Researcher: A tryptophan on a helix, with its broad aromatic face, is the most distinctive residue of this site on the rRNA maturation RNase YbeY from Actinomycetota.

The target sequence is: MAIEITNTSGQLVPSNELTSLITFSMAALKLNPECDLNVGFIDDEYMTELHIKWMDEPGSTDVLSFPMDMPENESDIVTLGDIMISPAFAEVQAKAAGHSSEHEIFILAIHGLLHIIGYDHADPAEERVMFALQEEIVENWKKTQ

The starting minibinder, 63 residues long, is: RLSFKDKNGDIYVYSLGPKNKYRVRYTKESNLEDVKEIVRYLEEEGLPYIVRYSKKKNFKVYH

Computed backbone of the complex, before any changes:
Amino acid sequence: MAIEITNTSGQLVPSNELTSLITFSMAALKLNPECDLNVGFIDDEYMTELHIKWMDEPGSTDVLSFPMDMPENESDIVTLGDIMISPAFAEVQAKAAGHSSEHEIFILAIHGLLHIIGYDHADPAEERVMFALQEEIVENWKKTQ
Amino acid sequence: RLSFKDKNGDIYVYSLGPKNKYRVRYTKESNLEDVKEIVRYLEEEGLPYIVRYSKKKNFKVYH
């Protein structure tokens, strides 16, 4: 299985829809469908531990991405990495943003995937490109559902 | 349950949660005896794990 989703968060997450979205996204991003990707849903306590240990920042957060390898071409099969999401944190952000928790989780998963393959948002131009792309992918995927 | 950040910087150990396998990520530059020592620790603690070789030397976590 190229996409693995695990959930230790204690909350229900849209695993089937997320697998579909990631599959669609990998095709749109020209990634080999056999590349491995792991998405882990965790509670805020564990996310806080990861956030401190890996980024030296206090408190929980919505998503952390752990890149492994990046393919050099469309035929490369690699382990892309791991994406860790807090659905509890995402729920709070979704409420503030005025959309569903499921939509927030979709955005965060694609956000993590884009980081893994080399996108960043260190400056406003990069941010605009990355955020526009993640929104476009999720919206295009929704049109196919 | 715990994530590790190797002091040498060549081996990364982390877990996706208490029910998930630990990831032991190493590279061409990693000391293989250190990898074996980490694996022995995980086995002694009864912690499931997967060992993964990565071609990328640099490891950066993103938000």

Modeller: Every structure and every shift in binding here is computed, not measured. Each mutant is compared with the template, the best design so far.

Researcher: The start has no reliable pose, so its contacts are unknown. If a mutant with the loop changes K5V and F59A were built, would it bind better?

Modeller: Probably not; it is predicted to fall short. It has no reliable pose either, so contacts offer no explanation.

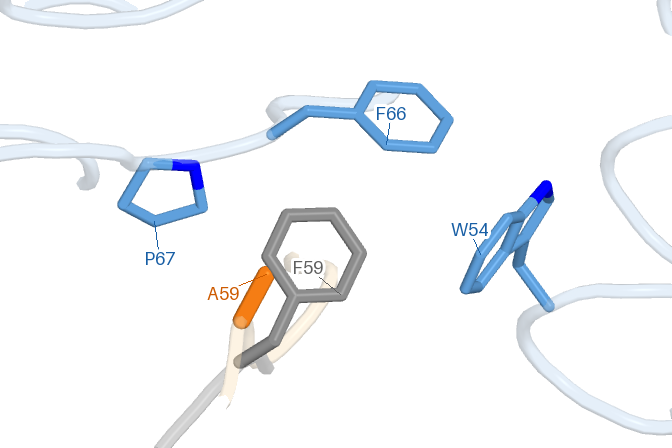
F59A near target W54, F66 and P67, with the old side chain gray, the new one orange and target residues blue. These views use one predicted model apiece and draw its polar contacts as dashes; the text goes by what most predictions agree on, which may be fewer bonds.

Researcher: Tighter or looser binding after Y12F, in the first strand of that same template?

Modeller: Neither, really, in the prediction. F12 rests on the target's tryptophan, W54, but removing the hydroxyl brings no evident gain. The start remains the template.

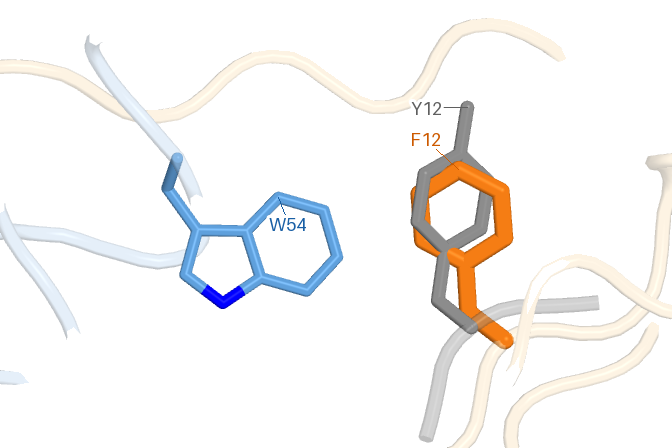
Y12F beside target W54.

Researcher: Is the binder improved by S3L, R52Q, K56R and H63Q together? Position 52 is in the third strand, the others in loops.

Modeller: It appears so: predicted binding improves, and this becomes the template. Q63 hydrogen-bonds to target H51 and T61, and through its backbone to H111, H115 and H121. R56 lies against target P67 and M68 and bonds to D69 and I116, while Q52 bonds to T79. L3 has no lasting contact. The polar network plausibly anchors the binder, though no single change can take the credit.

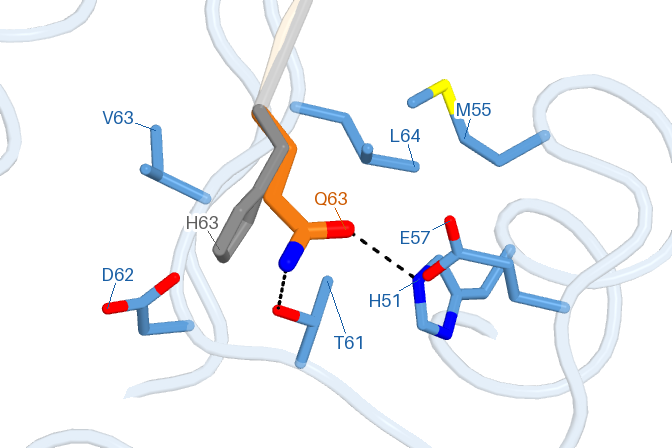
H63Q among target H51, T61 and L64.

Researcher: V13, in the first strand, only grazes target K53 and W54. Would a V13W mutant beat the template?

Modeller: Probably not; they are predicted to be even. W13 leans on both and makes a backbone hydrogen bond to K53, but binder K5 loses its own bond to K53 and its contact with W54. One grip may simply replace another, and the template stays.

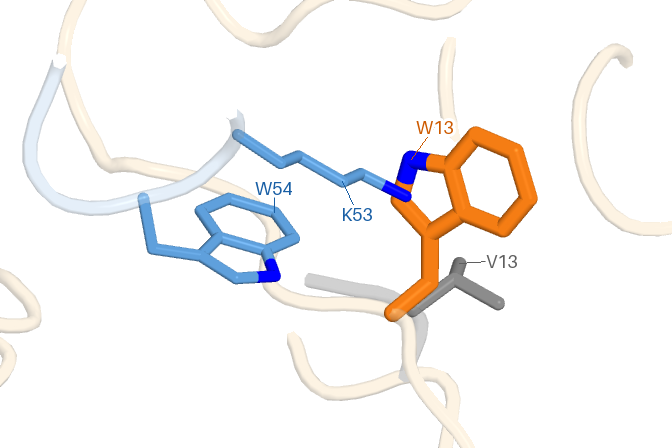
V13W beside target K53 and W54.

Researcher: Loop residue P18 sits against target Y46. Tighter or looser after P18H?

Modeller: Neither, by the prediction, so the template stands. H18 merely brushes target T8, suggesting that the proline's contact with Y46 is dispensable.

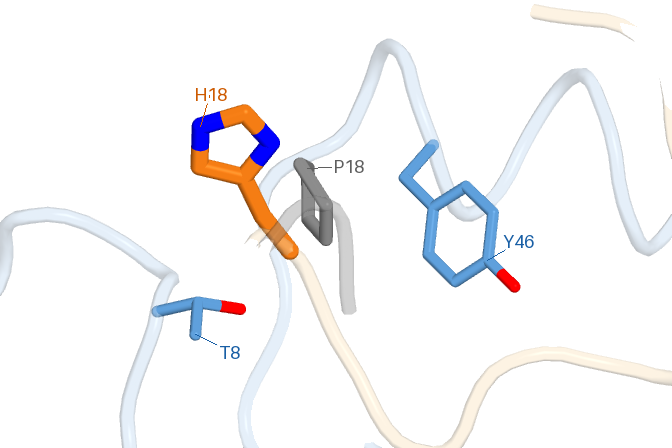
P18H with target T8 and Y46.

Researcher: In the loops, K5 lies across target K53 and W54 and bonds to the K53 backbone. Y62 pairs its backbone with target S65 and covers P67 and H115. Do K5Y and Y62S improve the binder?

Modeller: It appears not; predicted binding worsens. Y5 keeps only W54, and S62 keeps S65 and H115 but loses P67. The missing lysine bond or the missing ring could be responsible.

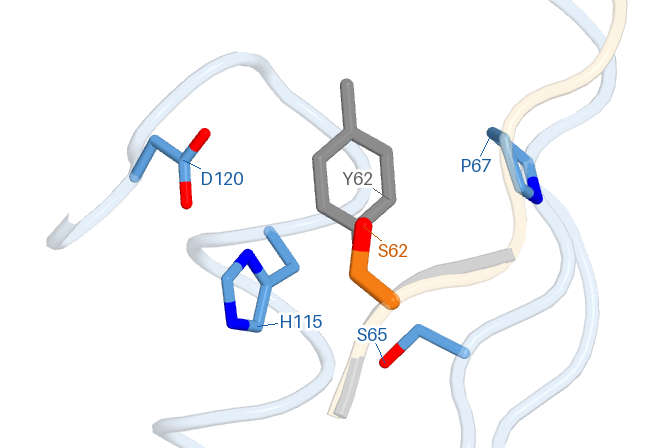
Y62S near target S65, P67, H115 and D120.

Researcher: The binder's loop residue S54 nestles against target M68, hydrogen-bonding to its backbone and to D69. Would S54L outdo the template?

Modeller: Probably not; it is predicted to fall far short, with no dependable pose left. Leucine is bulkier and has no hydroxyl, so this spot likely needs a small hydrogen-bonding side chain.

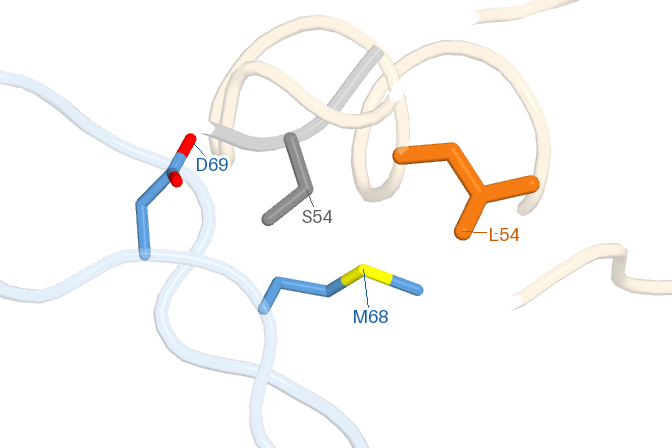
S54L by target M68 and D69, with the mutant laid onto the earlier design's pose.

Researcher: Back to P18, resting on target Y46. Tighter or looser after P18G?

Modeller: Much tighter, in the prediction, and this is the new template. G18 itself hardly reaches target T8, but binder R1 and L3 now settle on Y46, and R1 forms a salt bridge with target E49. Histidine gave no such gain, so removing proline seems insufficient. Glycine's backbone freedom may let the binder's N-terminus seat on that helix.

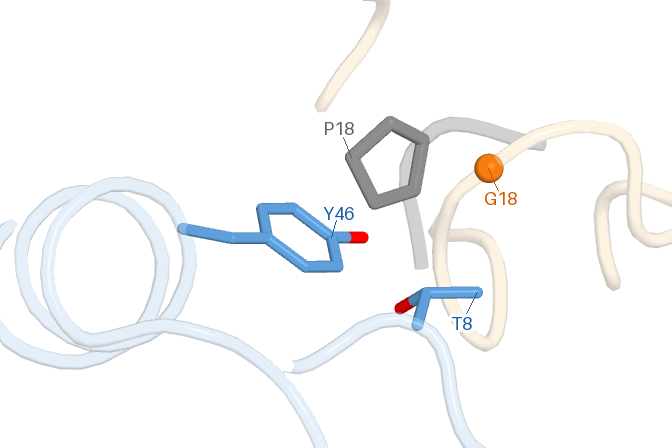
P18G with target T8 and Y46.

Researcher: S15, in the first strand, makes a backbone hydrogen bond to target Y46. Is S15P an improvement?

Modeller: It appears not; modelled binding weakens. P15 keeps the bond and presses on Y46, but binder L3 loses that ring and K5 stops resting on target K53. The rigid proline may unsettle their fit.

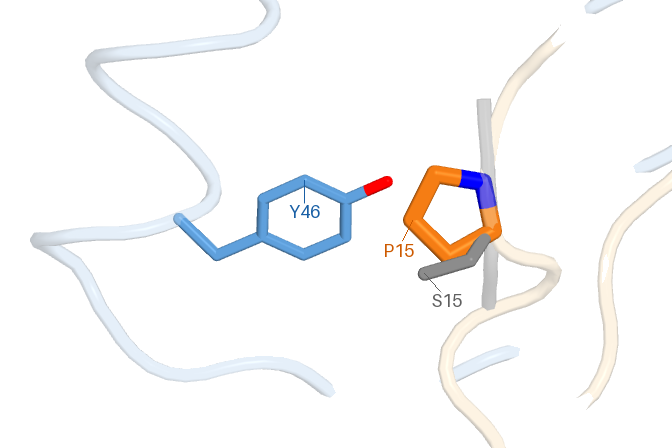
S15P beside target Y46.

Researcher: Loop residue L3 now touches target Y46, E49, L50, K53 and W54. Would an L3A mutant bind better?

Modeller: Probably not; it is expected to fall far short. A3 holds no lasting contact, binder R1 comes off Y46, and Y14 comes off W54. Leucine's greasy bulk seems to fill this helix face and steady the contacts around it.

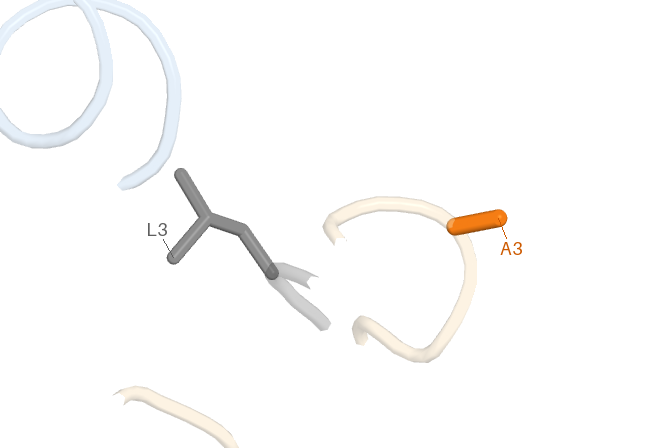
L3A, with the old binder laid onto the new pose and no target residue close enough to draw.

Researcher: Loop residue N20 rests on target T6, and binder Y53, in the third strand, skims target M68 and D69. Tighter or looser after N20S with Y53I?

Modeller: Far looser, as predicted. S20 scarcely reaches T6, and I53 stays marginal. Farther away, binder L3 and Y14 both lose target W54. The fold may shift, but the local contacts explain little.

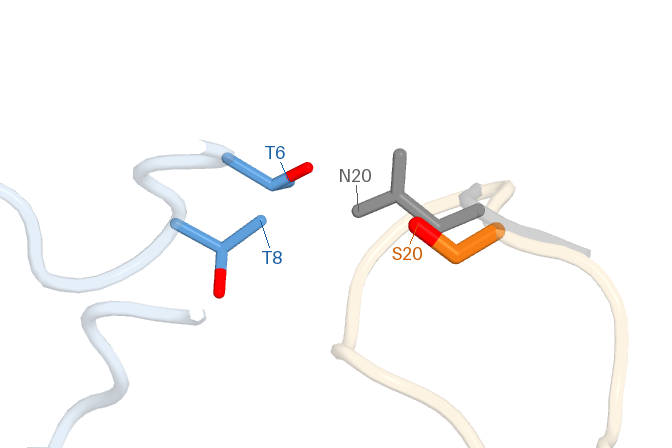
N20S near target T6 and T8.

Researcher: K5 holds target K53 and W54, and V13 grazes W54. Strand residue Y14 lies against target W54, F66 and D82, bonding to D82, while R56 grips M68. Do K5R, V13P, Y14E and R56E help?

Modeller: It appears not; predicted binding worsens sharply and no reliable pose remains. Glutamate at 14 would put negative charge near D82 in place of an aromatic ring, and proline could disrupt the strand. The causes can't be separated.

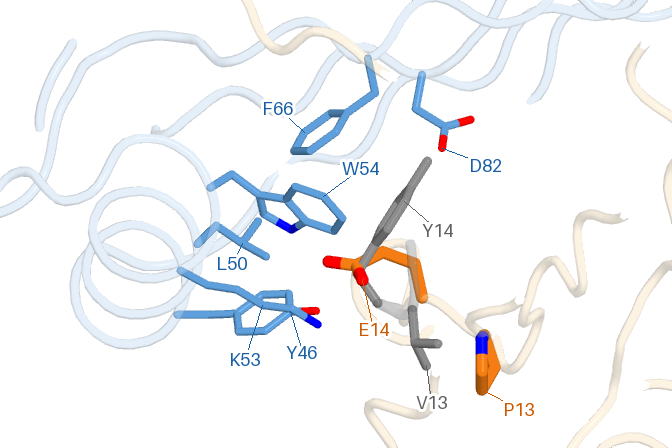
Y14E and V13P near target K53, W54, F66 and D82.

Researcher: Loop residue F4 just brushes target K53 and W54, and binder S54 bonds to target M68 and D69. Would F4E with S54N beat the template?

Modeller: Probably not; the prediction puts it far behind. N54 touches M68 but makes neither hydrogen bond, consistent with a need for serine's small hydroxyl. E4 has no stable contact, and its neighbours R1 and L3 leave target Y46, so either change could be costly.

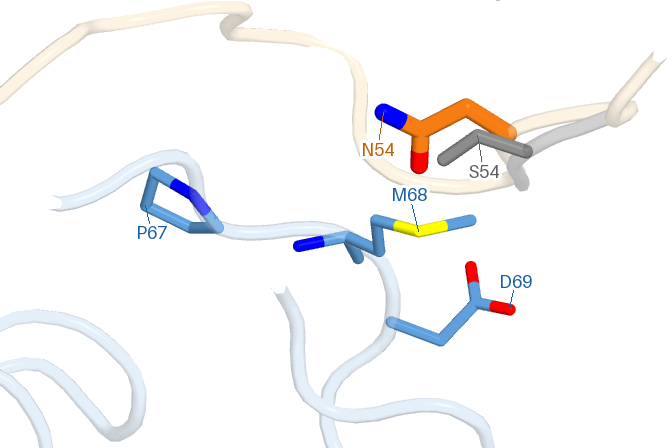
S54N by target P67, M68 and D69.

Researcher: S15 has its backbone bond to target Y46. Q63 bonds to target H51, lies on T61 and L64, and reaches H111, H115 and H121 through its backbone. Tighter or looser after S15P plus Q63H?

Modeller: Far looser, by the prediction. P15 touches Y46 without the bond. H63 keeps the backbone bonds and bonds to target T61 and D62, but loses H51 and L64. S15P alone costs less, which suggests that the flexible glutamine fits better here.

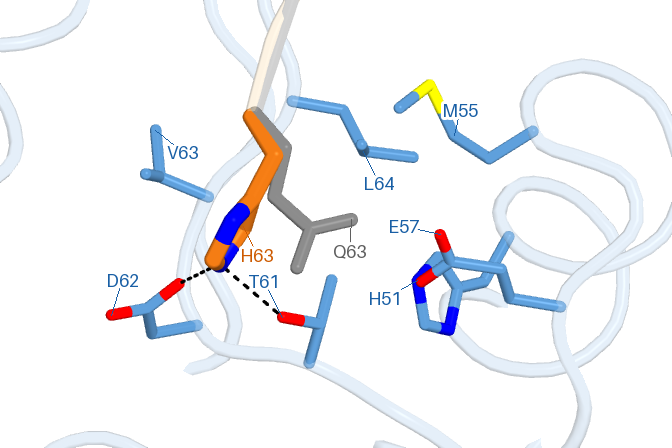
Q63H among target H51, T61, D62 and L64.

Researcher: R56 holds target M68, and V61 sits against target W54, M55, L64 and F66. Y62 contacts target S65, P67, H115 and D120, and Q63 engages the histidines. Is the binder improved by R56H, V61D, Y62N and Q63H?

Modeller: It appears not; computed binding worsens. H56 still holds M68, but D61 keeps only M55, N62 moves to target V63, H111 and H121, and H63 nearly loses contact. A charge on that hydrophobic patch plausibly dislodges the tail, though no change is isolated.

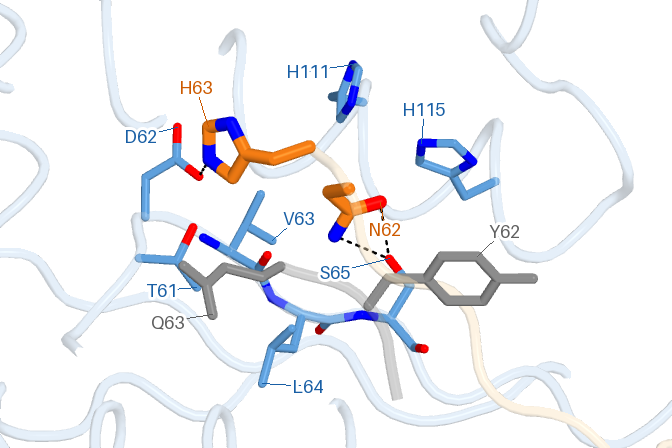
Y62N and Q63H near target T61, V63, S65, H111 and H115, with the old binder laid onto the new pose.

Researcher: L3 spans the target helix from Y46 to W54, with F4 at its edge. Q52 rests on target M68, and loop residue K60 skims S65, P67 and D120. Would L3F, F4Y, Q52L and K60I together beat the template?

Modeller: Probably not; they are predicted to fall far short. F3 misses W54, and binder K5 loses target K53. L52 keeps M68, while Y4 and I60 remain peripheral. A flat ring may fit position 3 less well than leucine, but the other changes cloud that reading.

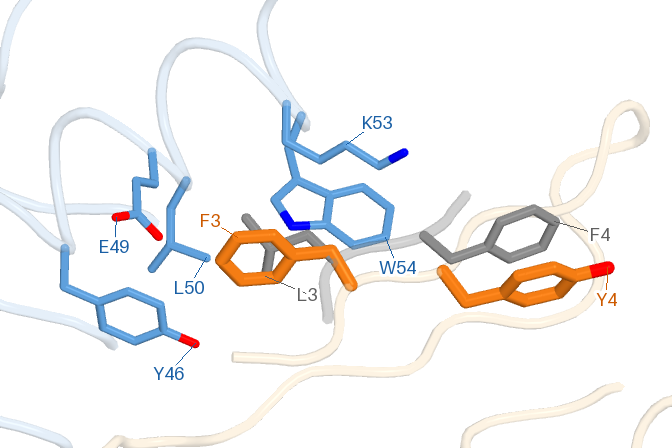
L3F and F4Y along target Y46, E49, L50, K53 and W54.

Researcher: F4 grazes target K53 and W54, and V39, in the binder's helix, has no lasting target contact. Tighter or looser after F4Y with V39I?

Modeller: Tighter, in the prediction, making this the template. Y4 still only grazes the same pair, and I39 stays off the interface. The contacts don't explain the gain; better packing within the binder is one possibility.

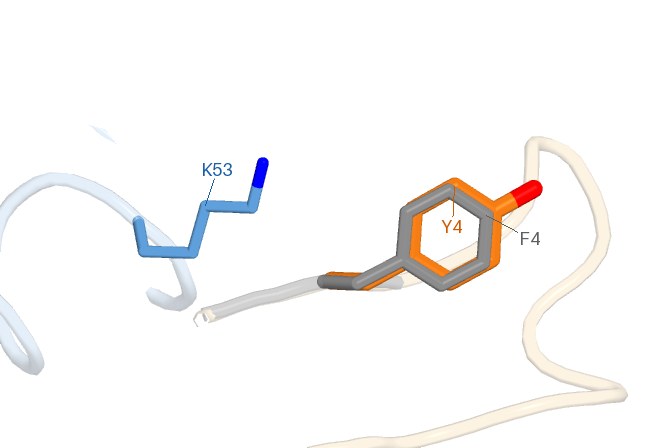
F4Y near target K53.

Researcher: R25, in the second strand, bonds to the backbone of target F66, lies on M68 and forms a salt bridge with D82. Loop residue F59 brushes target P67 and M68. Do R25A and F59L improve the binder?

Modeller: It appears so; predicted binding improves, and both are kept. A25 retains only M68, and L59 has no steady contact. Elsewhere, binder S15 settles on target Y46, L16 makes a backbone bond to T6, and Q52 bonds to T79. Smaller side chains may allow better seating, and binder R23 pairs with D82 in this mutant.

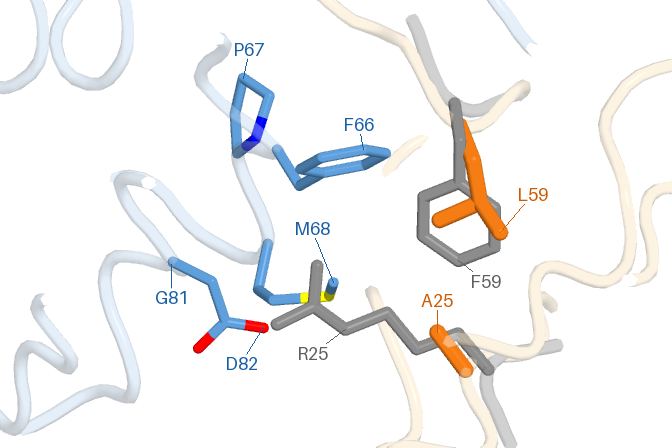
R25A and F59L near target F66, P67, M68 and D82.

Researcher: Which design is best overall, and what does this target want?

Modeller: That last mutant, with a confident modelled interface and far better predicted binding than the start. It carries S3L, F4Y, P18G, R25A, V39I, R52Q, K56R, F59L and H63Q.

Its sequence is: RLLYKDKNGDIYVYSLGGKNKYRVAYTKESNLEDVKEIIRYLEEEGLPYIVQYSKRKNLKVYQ

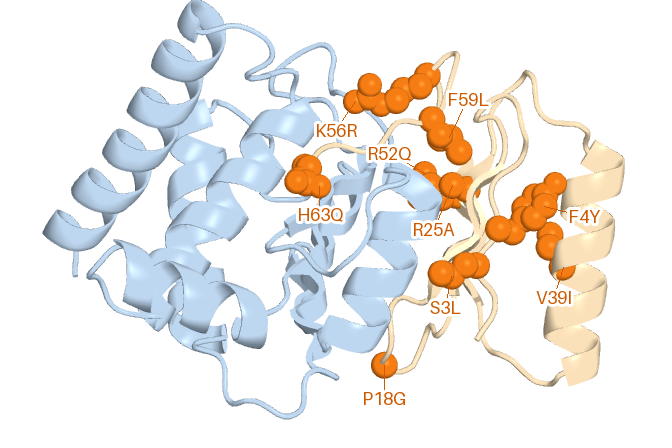
The whole final complex, with the target pale blue, the binder pale orange and side chains that differ from the start as orange spheres.

Modeller: The predictions favor hydrophobic cover on the target's helix from Y46 to W54. Binder L3 supplies it, flanked by R1 pairing with target E49 and K5 bonding to K53, and apparently helped by glycine at 18. The binder's aromatic Y12 and Y14 and nonpolar V61 cover target W54 and F66.

Elsewhere they favor well-placed polar groups: binder Y14 and R23 at target D82, a small hydroxyl at binder 54 for target M68 and D69, with R56 alongside, and a Y62 and Q63 tail for target S65 and the histidines.

They disfavor shrinking binder L3, enlarging S54 or putting proline at 15. Less certainly, since these came with other changes, they argue against a ring at 3, histidine at 63 and acidic side chains at 14 or 61.